# Reading a Nanobody Interface on Glutamate Racemase

A histidine sits in a loop near the end of the target chain, flanked by a proline and a phenylalanine, with a ring that can both donate and accept hydrogen bonds. What should a binder place against it?

The target is glutamate racemase from Bacillota, the enzyme that supplies D-glutamate for the bacterial cell wall, and the binder is a nanobody. Every structure and outcome here is a computed prediction, untested by experiment.

Target sequence: MQPVQPVGVFDSGVGGLTVAREITRQLPAETIIYYGDTAHVPYGSRTVDELIGFADAIAGFLIAKGAKAIVDACNTTSAVALPYLQKKYQVPIIGVIEPGIIEALRATQNGRIGVMATEATVASNAHREALLARSGEVQVFARACPKLVPLVEAGLVSGPQVEAAVAEYVEPLVEAGIDTLILGCTHYPFLAPVIQEVAGPGVTLIDPAAATVRELKEVLAAGGGLRLPHFSQAHNFFVSGDARAFSEVGFKLVGWPELKGARKLELE

Starting nanobody: EVQLVESGGGLVQPGRSLTLSCAASGFTFSSNPMGWYRQAPGKQRELVAAIEDSRTYLADSVKGRFTISRDNAKNSIYLQMNSLRPEDTALYYCAADVRSRLESYWGQGTQVTVSS

Folding the sequences together gives this model.
Amino acid sequence: MQPVQPVGVFDSGVGGLTVAREITRQLPAETIIYYGDTAHVPYGSRTVDELIGFADAIAGFLIAKGAKAIVDACNTTSAVALPYLQKKYQVPIIGVIEPGIIEALRATQNGRIGVMATEATVASNAHREALLARSGEVQVFARACPKLVPLVEAGLVSGPQVEAAVAEYVEPLVEAGIDTLILGCTHYPFLAPVIQEVAGPGVTLIDPAAATVRELKEVLAAGGGLRLPHFSQAHNFFVSGDARAFSEVGFKLVGWPELKGARKLELE
Amino acid sequence: EVQLVESGGGLVQPGRSLTLSCAASGFTFSSNPMGWYRQAPGKQRELVAAIEDSRTYLADSVKGRFTISRDNAKNSIYLQMNSLRPEDTALYYCAADVRSRLESYWGQGTQVTVSS
């Protein structure tokens, strides 16, 4: 890898901006190429074969644009596509599931861990298997939350509609006695205030973004890929759907003027 | 051909100073970021200092002790290292990021050894 090369980030939509934001915090010298697959959101109802196909096309695009490493910010494709991508491509590709489960194991005191995720992610059992492989004593309570990604993609992160949807998914987990809740989708950190309110102060929310970016930093350092600061450099944003809609929702969520430069690019 | 040639390394006692120099050729010197990395035995390469135009970066471990400067007329950058410590012992590499080529270049490195 060459230090001057950008870091690729991909997600099904705007949710990956939570990871991109964390990259700018921990690795301010790095330049990001972002691909949001907004034409195919939500990913949670897609088949495994569709998800692998989407992830493969996106990874190929990011590599063709010169990415030195890729973060698969999407929990759904991290659950079902990551091993395929890592075998196919020589560029390091980092997922978000493993860092999140490590943080959850450090945080839990009663061993009762909730997971909020998409239907496809829950069906894969990726969080459950990874947690149990590290601690055979934990109990895992996974909940598919199909209403939440569409709400965040519409820019709705508070109010009665969001509160009702969050309560539907979080209240059963609280009743199961969890003390730790993995936000198993990059969209869910945007709902964290509402999720925390429903879960109560006794439940620690885990956003895997910070731990994922710490792993990215280690990967770049090991490969000699940490770059010189480029004080006059901008990030690049691409989406498969409506670029204006992505820019408007993304700006509402993270406040980045660069999102106005987002461009539509369909992959085939 | 891009070339980066470091000089100024050596053996010094703790608390002393050294100035490293890097002469660059084979690319447009101005407007491309340049800097210094170091690698101690058995450690990963780490960024020490960088400069782009008049803006500079220094790693936390060297702030207040090191400074970086640039001389466009000589196509050179400099690392002034004051109050040197044994943990500053490393092979120091000059680096340049050439944006138009999407390629990063390093010199062969100059050894700095800080011991009594």

Numbering runs sequentially along each chain and follows no antibody scheme. Our histidine is target H230, in the stretch from L226 to F231, and the nanobody also reaches target Q2, P3 and V4. Each mutant is built from and compared with the incumbent, the best design so far.

## 1. G35->L + D97->W + L102->V

Binder D97, in CDR3, hydrogen-bonds to target H230 and rests against V4 and L228. Binder G35, in CDR1, grazes target L228, while binder L102 brushes the area around target Q2 and K65. What happens if we enlarge the first two and shorten the third?

The mutant is predicted to bind worse, and the starting design stays. No reliable pose emerges. Tryptophan may be too bulky beside the histidine, but the other substitutions could share the blame.

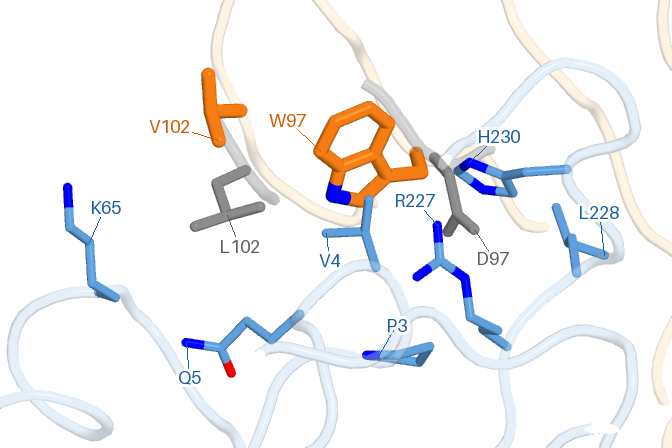
D97->W and L102->V laid onto the earlier pose, with old side chains gray, new ones orange, and target residues including V4, L228 and H230 blue. Here and below, any dashes link polar atoms that lie close in one sampled model; the discussion ignores those that don't recur across predictions.

## 2. R55->K + L102->N + E103->R

Binder R55, in CDR2, lies against target F231 and hydrogen-bonds to its backbone. Binder L102 and E103 only skim target Q2, V4 and their surroundings. Does this reshuffling of polar groups help?

The calculation strongly favors it, and all three substitutions enter the incumbent. K55 still touches target F231 without the hydrogen bond, N102 hydrogen-bonds to target Q2, and R103 finds no lasting partner.

Elsewhere, binder Q44 now meets target K217 and hydrogen-bonds to E218, and binder Y37 switches a backbone partner from target L226 to R227. Binder E52 and S104 lose their bonds to target S232 and Q2, respectively. An amide plausibly suits the target's glutamine better than leucine does, though no substitution can take sole credit.

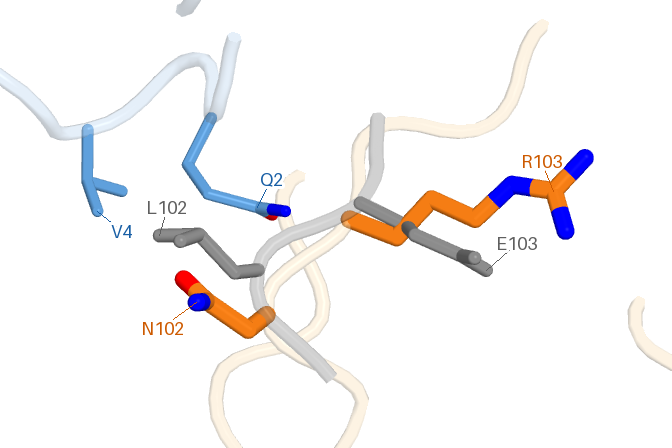
L102->N and E103->R beside target Q2 and V4, with the old binder laid onto the new pose.

## 3. D97->I + N102->V

Binder D97 now touches target R227 and hydrogen-bonds to H230 and the L228 backbone, while binder N102 bonds to target Q2. Can branched hydrocarbons do these jobs?

Predicted binding is far worse, so the incumbent holds. I97 still touches target R227 and L228, and V102 still touches target Q2, but their hydrogen bonds are gone, as is the contact between position 97 and target H230. Filling the space apparently does not replace polar pairing.

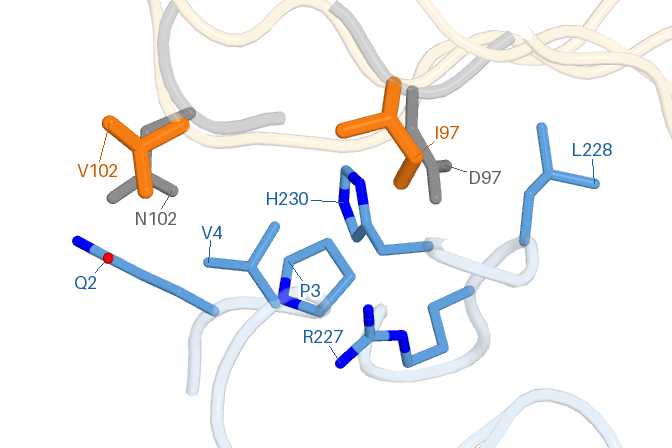
D97->I and N102->V with target Q2, R227, L228 and H230.

## 4. G35->R + T56->L + D97->L

Binder G35 and T56 hardly reach target L228 and F231, respectively. Could longer side chains there make up for removing binder D97's bonds to target L228 and H230?

This mutant is heavily disfavored and is set aside. It has no dependable pose to inspect. Leucine's side chain cannot hydrogen-bond, and arginine may not fit where glycine sat.

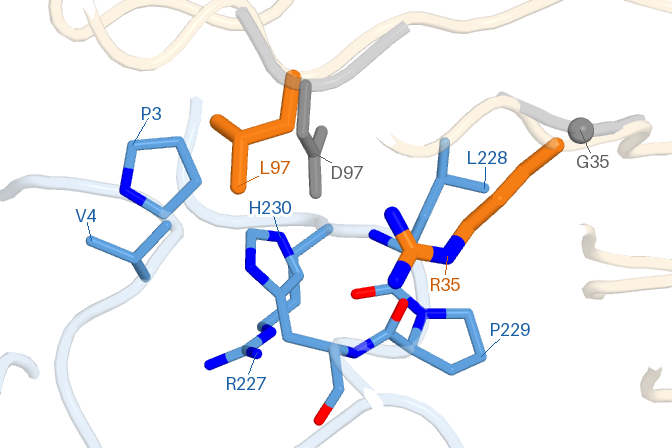
D97->L and G35->R laid onto the earlier pose, near target L228, P229 and H230.

## 5. K55->R + D97->E + N102->G

Binder K55 touches target F231, binder D97 bonds to target L228 and H230, and binder N102 bonds to target Q2. What if we keep the charges but remove the amide?

The calculation rates this far below the incumbent, which stays, and cannot place the mutant with confidence. Glycine removes a bonding side chain and may loosen CDR3, but we cannot separate its effect from those of the conservative substitutions.

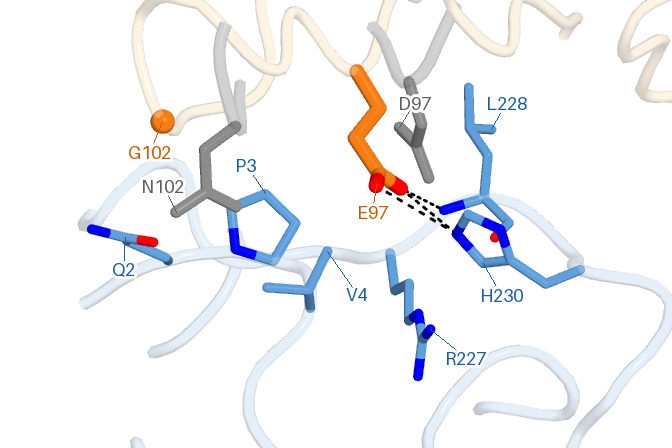
D97->E and N102->G with target Q2, L228 and H230.

## 6. Y57->F + A96->L + R99->Y

Binder Y57 lies against target P28, P229 and F231. Binder A96 and R99 have only glancing contact with target L228 and H230, respectively. Would a more hydrophobic surface serve here?

It is predicted to bind much worse and is dropped. With the pose uncertain, the lost hydroxyl, crowding at position 96 and the lost positive charge all remain possible causes.

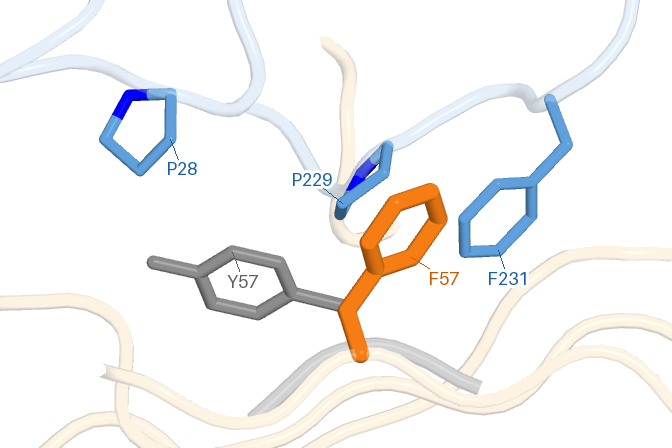
Y57->F laid onto the earlier pose, with target P28, P229 and F231.

## 7. T56->D + Y57->F + N102->F

Binder T56 is at the fringe of target F231, binder Y57 covers target P28, P229 and F231, and binder N102 pairs with target Q2. How do an acid and two phenylalanines fare?

They are strongly disfavored, leaving the incumbent in place and no trustworthy pose. Both mutants carrying F57 suffer, which suggests a role for the tyrosine hydroxyl, but neither tests it alone.

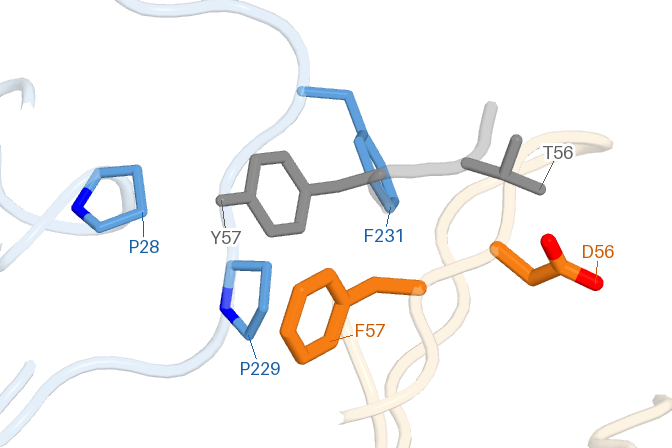
Y57->F and T56->D near target P28, P229 and F231.

## 8. P33->V + R99->T

Binder P33, in CDR1, nestles against target L228 and H230, and binder R99 just reaches that histidine. Will small branched side chains do as well?

Much worse binding is predicted, and neither substitution is kept. No pose is firm enough to explain why. Proline restrains the backbone, so replacing it may alter the shape of CDR1.

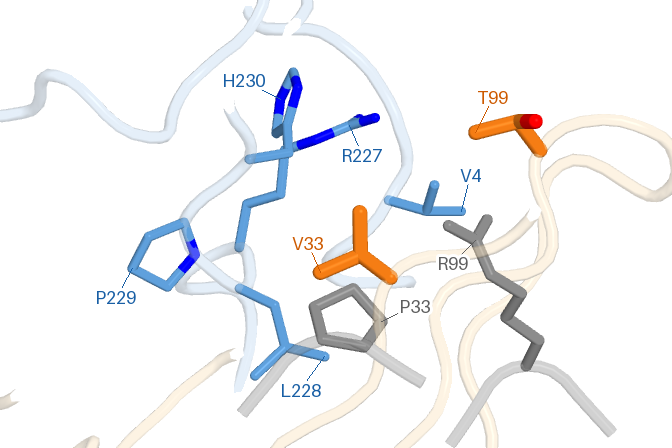
P33->V and R99->T with target L228, P229 and H230.

## 9. T56->I + N102->S

Binder T56 scarcely meets target F231, and binder N102 hydrogen-bonds to target Q2. Isoleucine keeps threonine's branching, and serine is still polar. Is that close enough?

The incumbent is favored by a wide margin, and the mutant finds no convincing pose. Serine may be too short to reach the glutamine, or position 56 may prefer a polar residue.

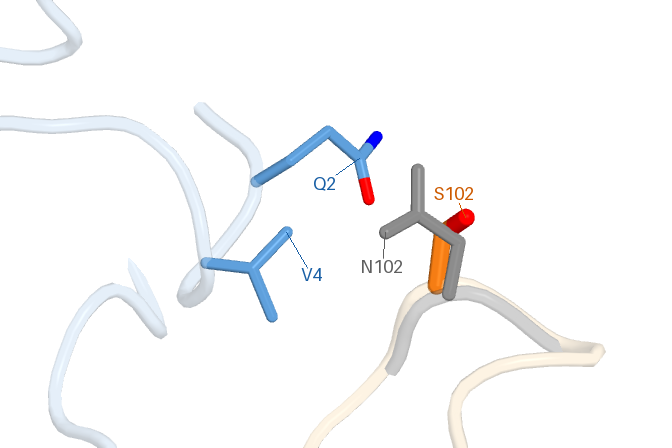
N102->S laid onto the earlier pose, beside target Q2 and V4.

## 10. P33->W + G35->F + D97->M

Binder P33, D97 and, loosely, G35 all meet target L228, and the first two also contact target H230. What about surrounding that leucine with large hydrophobic groups?

The calculation sharply disfavors the mutant, so nothing carries forward. Its placement is unresolved, but overcrowding is a reasonable guess, and methionine cannot reproduce the acid's hydrogen bonds.

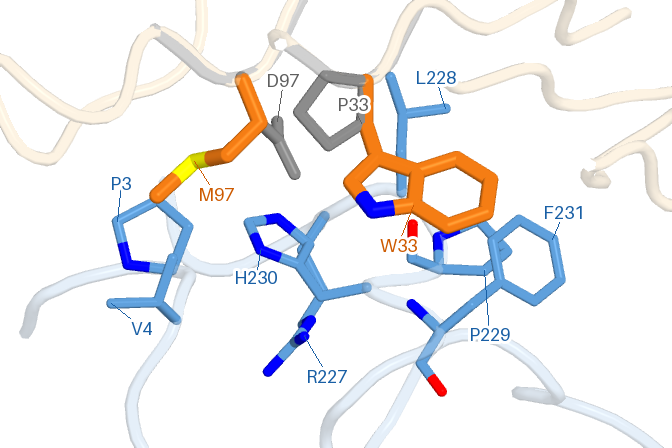
D97->M and P33->W laid onto the earlier pose, near target L228, H230 and F231.

## 11. K55->Y + N102->S

Binder K55 leans on target F231, and binder N102 bonds to target Q2. What comes of offering the phenylalanine an aromatic partner while shortening position 102?

This pair is predicted to bind far worse and is discarded, with no clear pose. Serine at 102 is shared with mutant 9, which adds suspicion, although the tyrosine may contribute too.

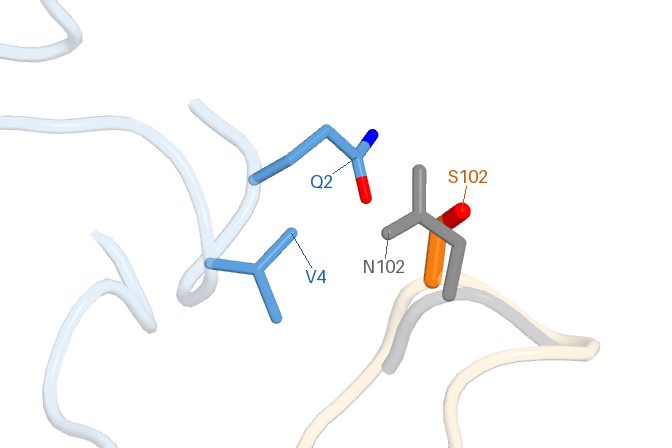
N102->S near target Q2 and V4, with the mutant laid onto the earlier pose.

## 12. A50->L + N102->T

The methyl group of binder A50 touches target P229, while binder N102 pairs with target Q2. How do leucine and threonine compare?

They are disfavored by a large margin, and the incumbent remains. Lacking a credible pose, we can only infer that leucine crowds the proline, that threonine poorly replaces the amide, or both.

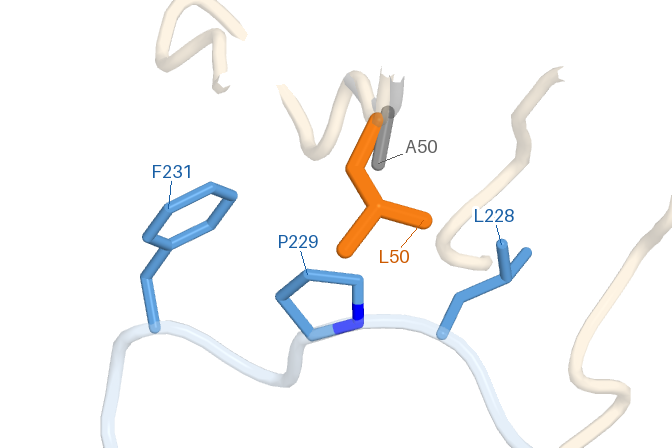
A50->L laid onto the earlier pose, with target L228, P229 and F231.

## 13. D97->E + S104->M

Binder D97 bonds to target H230 and the L228 backbone, and binder S104 touches only target P3. What if both side chains grow longer?

The mutant is predicted to bind better and becomes the incumbent. E97 preserves those hydrogen bonds and rests on target P3 and H230. M104 extends across target P3, L226, R227 and L228. In exchange, binder P33 leaves target H230, binder A95 leaves target L228, and binder E52 loses its bond to the target F231 backbone.

Flexible methionine probably adds useful packing while the acid maintains the polar pairing, although neither is tested alone. Glutamate also appears in mutant 5, so its accompanying substitutions evidently matter.

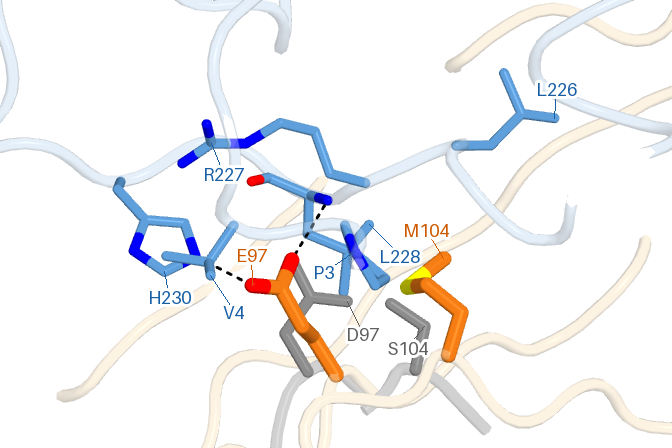
D97->E and S104->M with target P3, L226, R227, L228 and H230.

## 14. K55->Y + T56->Y

Binder K55 contacts target F231, and binder T56 lies at its edge. Would neighboring tyrosines suit that ring?

The prediction is for far worse binding, and the incumbent stands. The pose shifts, neither tyrosine holds a contact with the target, and binder Q44 loses its bond to target E218. The rings may be too bulky for the earlier arrangement.

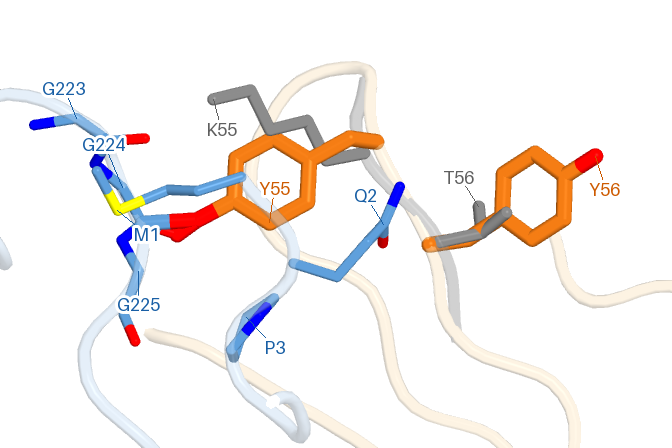
K55->Y and T56->Y with the old binder laid onto the new pose, showing target M1 to P3 and G223 to G225.

## 15. E97->L + R99->S

Binder E97 and R99 now both hydrogen-bond to target H230, and E97 also bonds to the target L228 backbone. With binder M104 in place, can leucine and serine take over?

The calculation disfavors the exchange, and it is not kept. L97 touches target V4 and L228, while S99 has no consistent partner. Binder E52 picks up bonds to target H230 and the F231 backbone, apparently too little to offset those lost from CDR3.

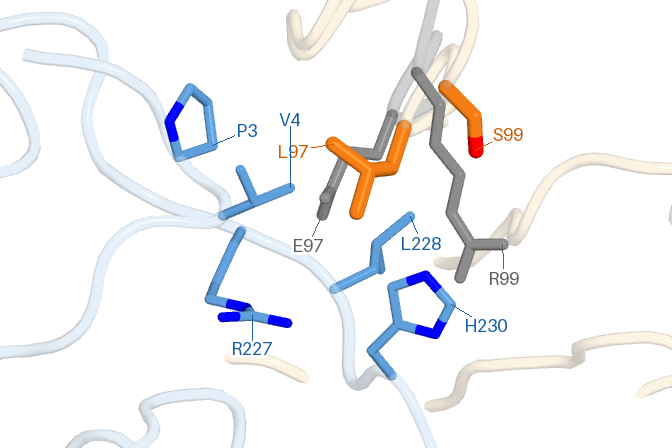
E97->L and R99->S with target V4, L228 and H230.

## What does this target want?

The best design is mutant 13, which is predicted to bind far better than the start and has a confidently modelled interface. It carries R55->K + D97->E + L102->N + E103->R + S104->M.

Final nanobody: EVQLVESGGGLVQPGRSLTLSCAASGFTFSSNPMGWYRQAPGKQRELVAAIEDSKTYLADSVKGRFTISRDNAKNSIYLQMNSLRPEDTALYYCAAEVRSRNRMYWGQGTQVTVSS

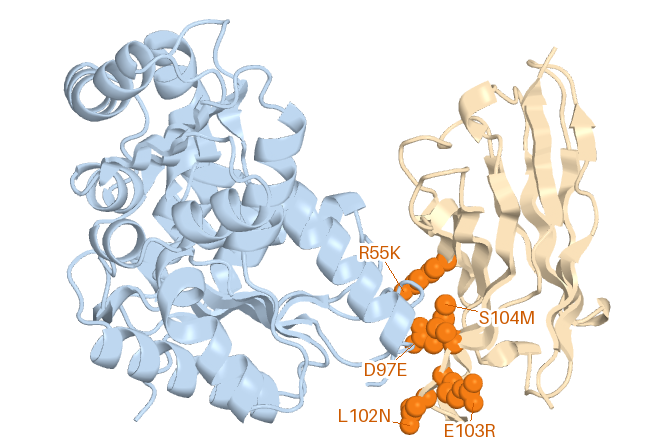
The final complex, with the target pale blue, the binder pale orange, and side chains that differ from the start as orange spheres.

The predictions favor an acid at binder position 97, facing target H230 and the L228 backbone, with binder R99 also engaging the histidine. They favor a flexible hydrophobic side chain, methionine, at 104, bridging target P3 and L226 to L228. Asparagine is preferred at 102, although in the final model it touches target Q2 without a hydrogen bond.

Around these, the favored design keeps compact P33 against target L228, small A50 against target P229, Y57 across target P28, P229 and F231, and E52 and K55 beside target F231. The framework contributes through positions never varied: binder Y37, L47 and W106 line the target loop, while binder Q44 and R45 meet the target helix bearing R214, K217 and E218.

The predictions disfavor mutants with hydrophobic residues at binder position 97, added bulk at 33, 35 or 50, tyrosine at 55, phenylalanine at 57, or replacements for T56, R99 or N102. Because every mutant combines substitutions, each preference is an inference, and those that recur across several mutants deserve the most weight.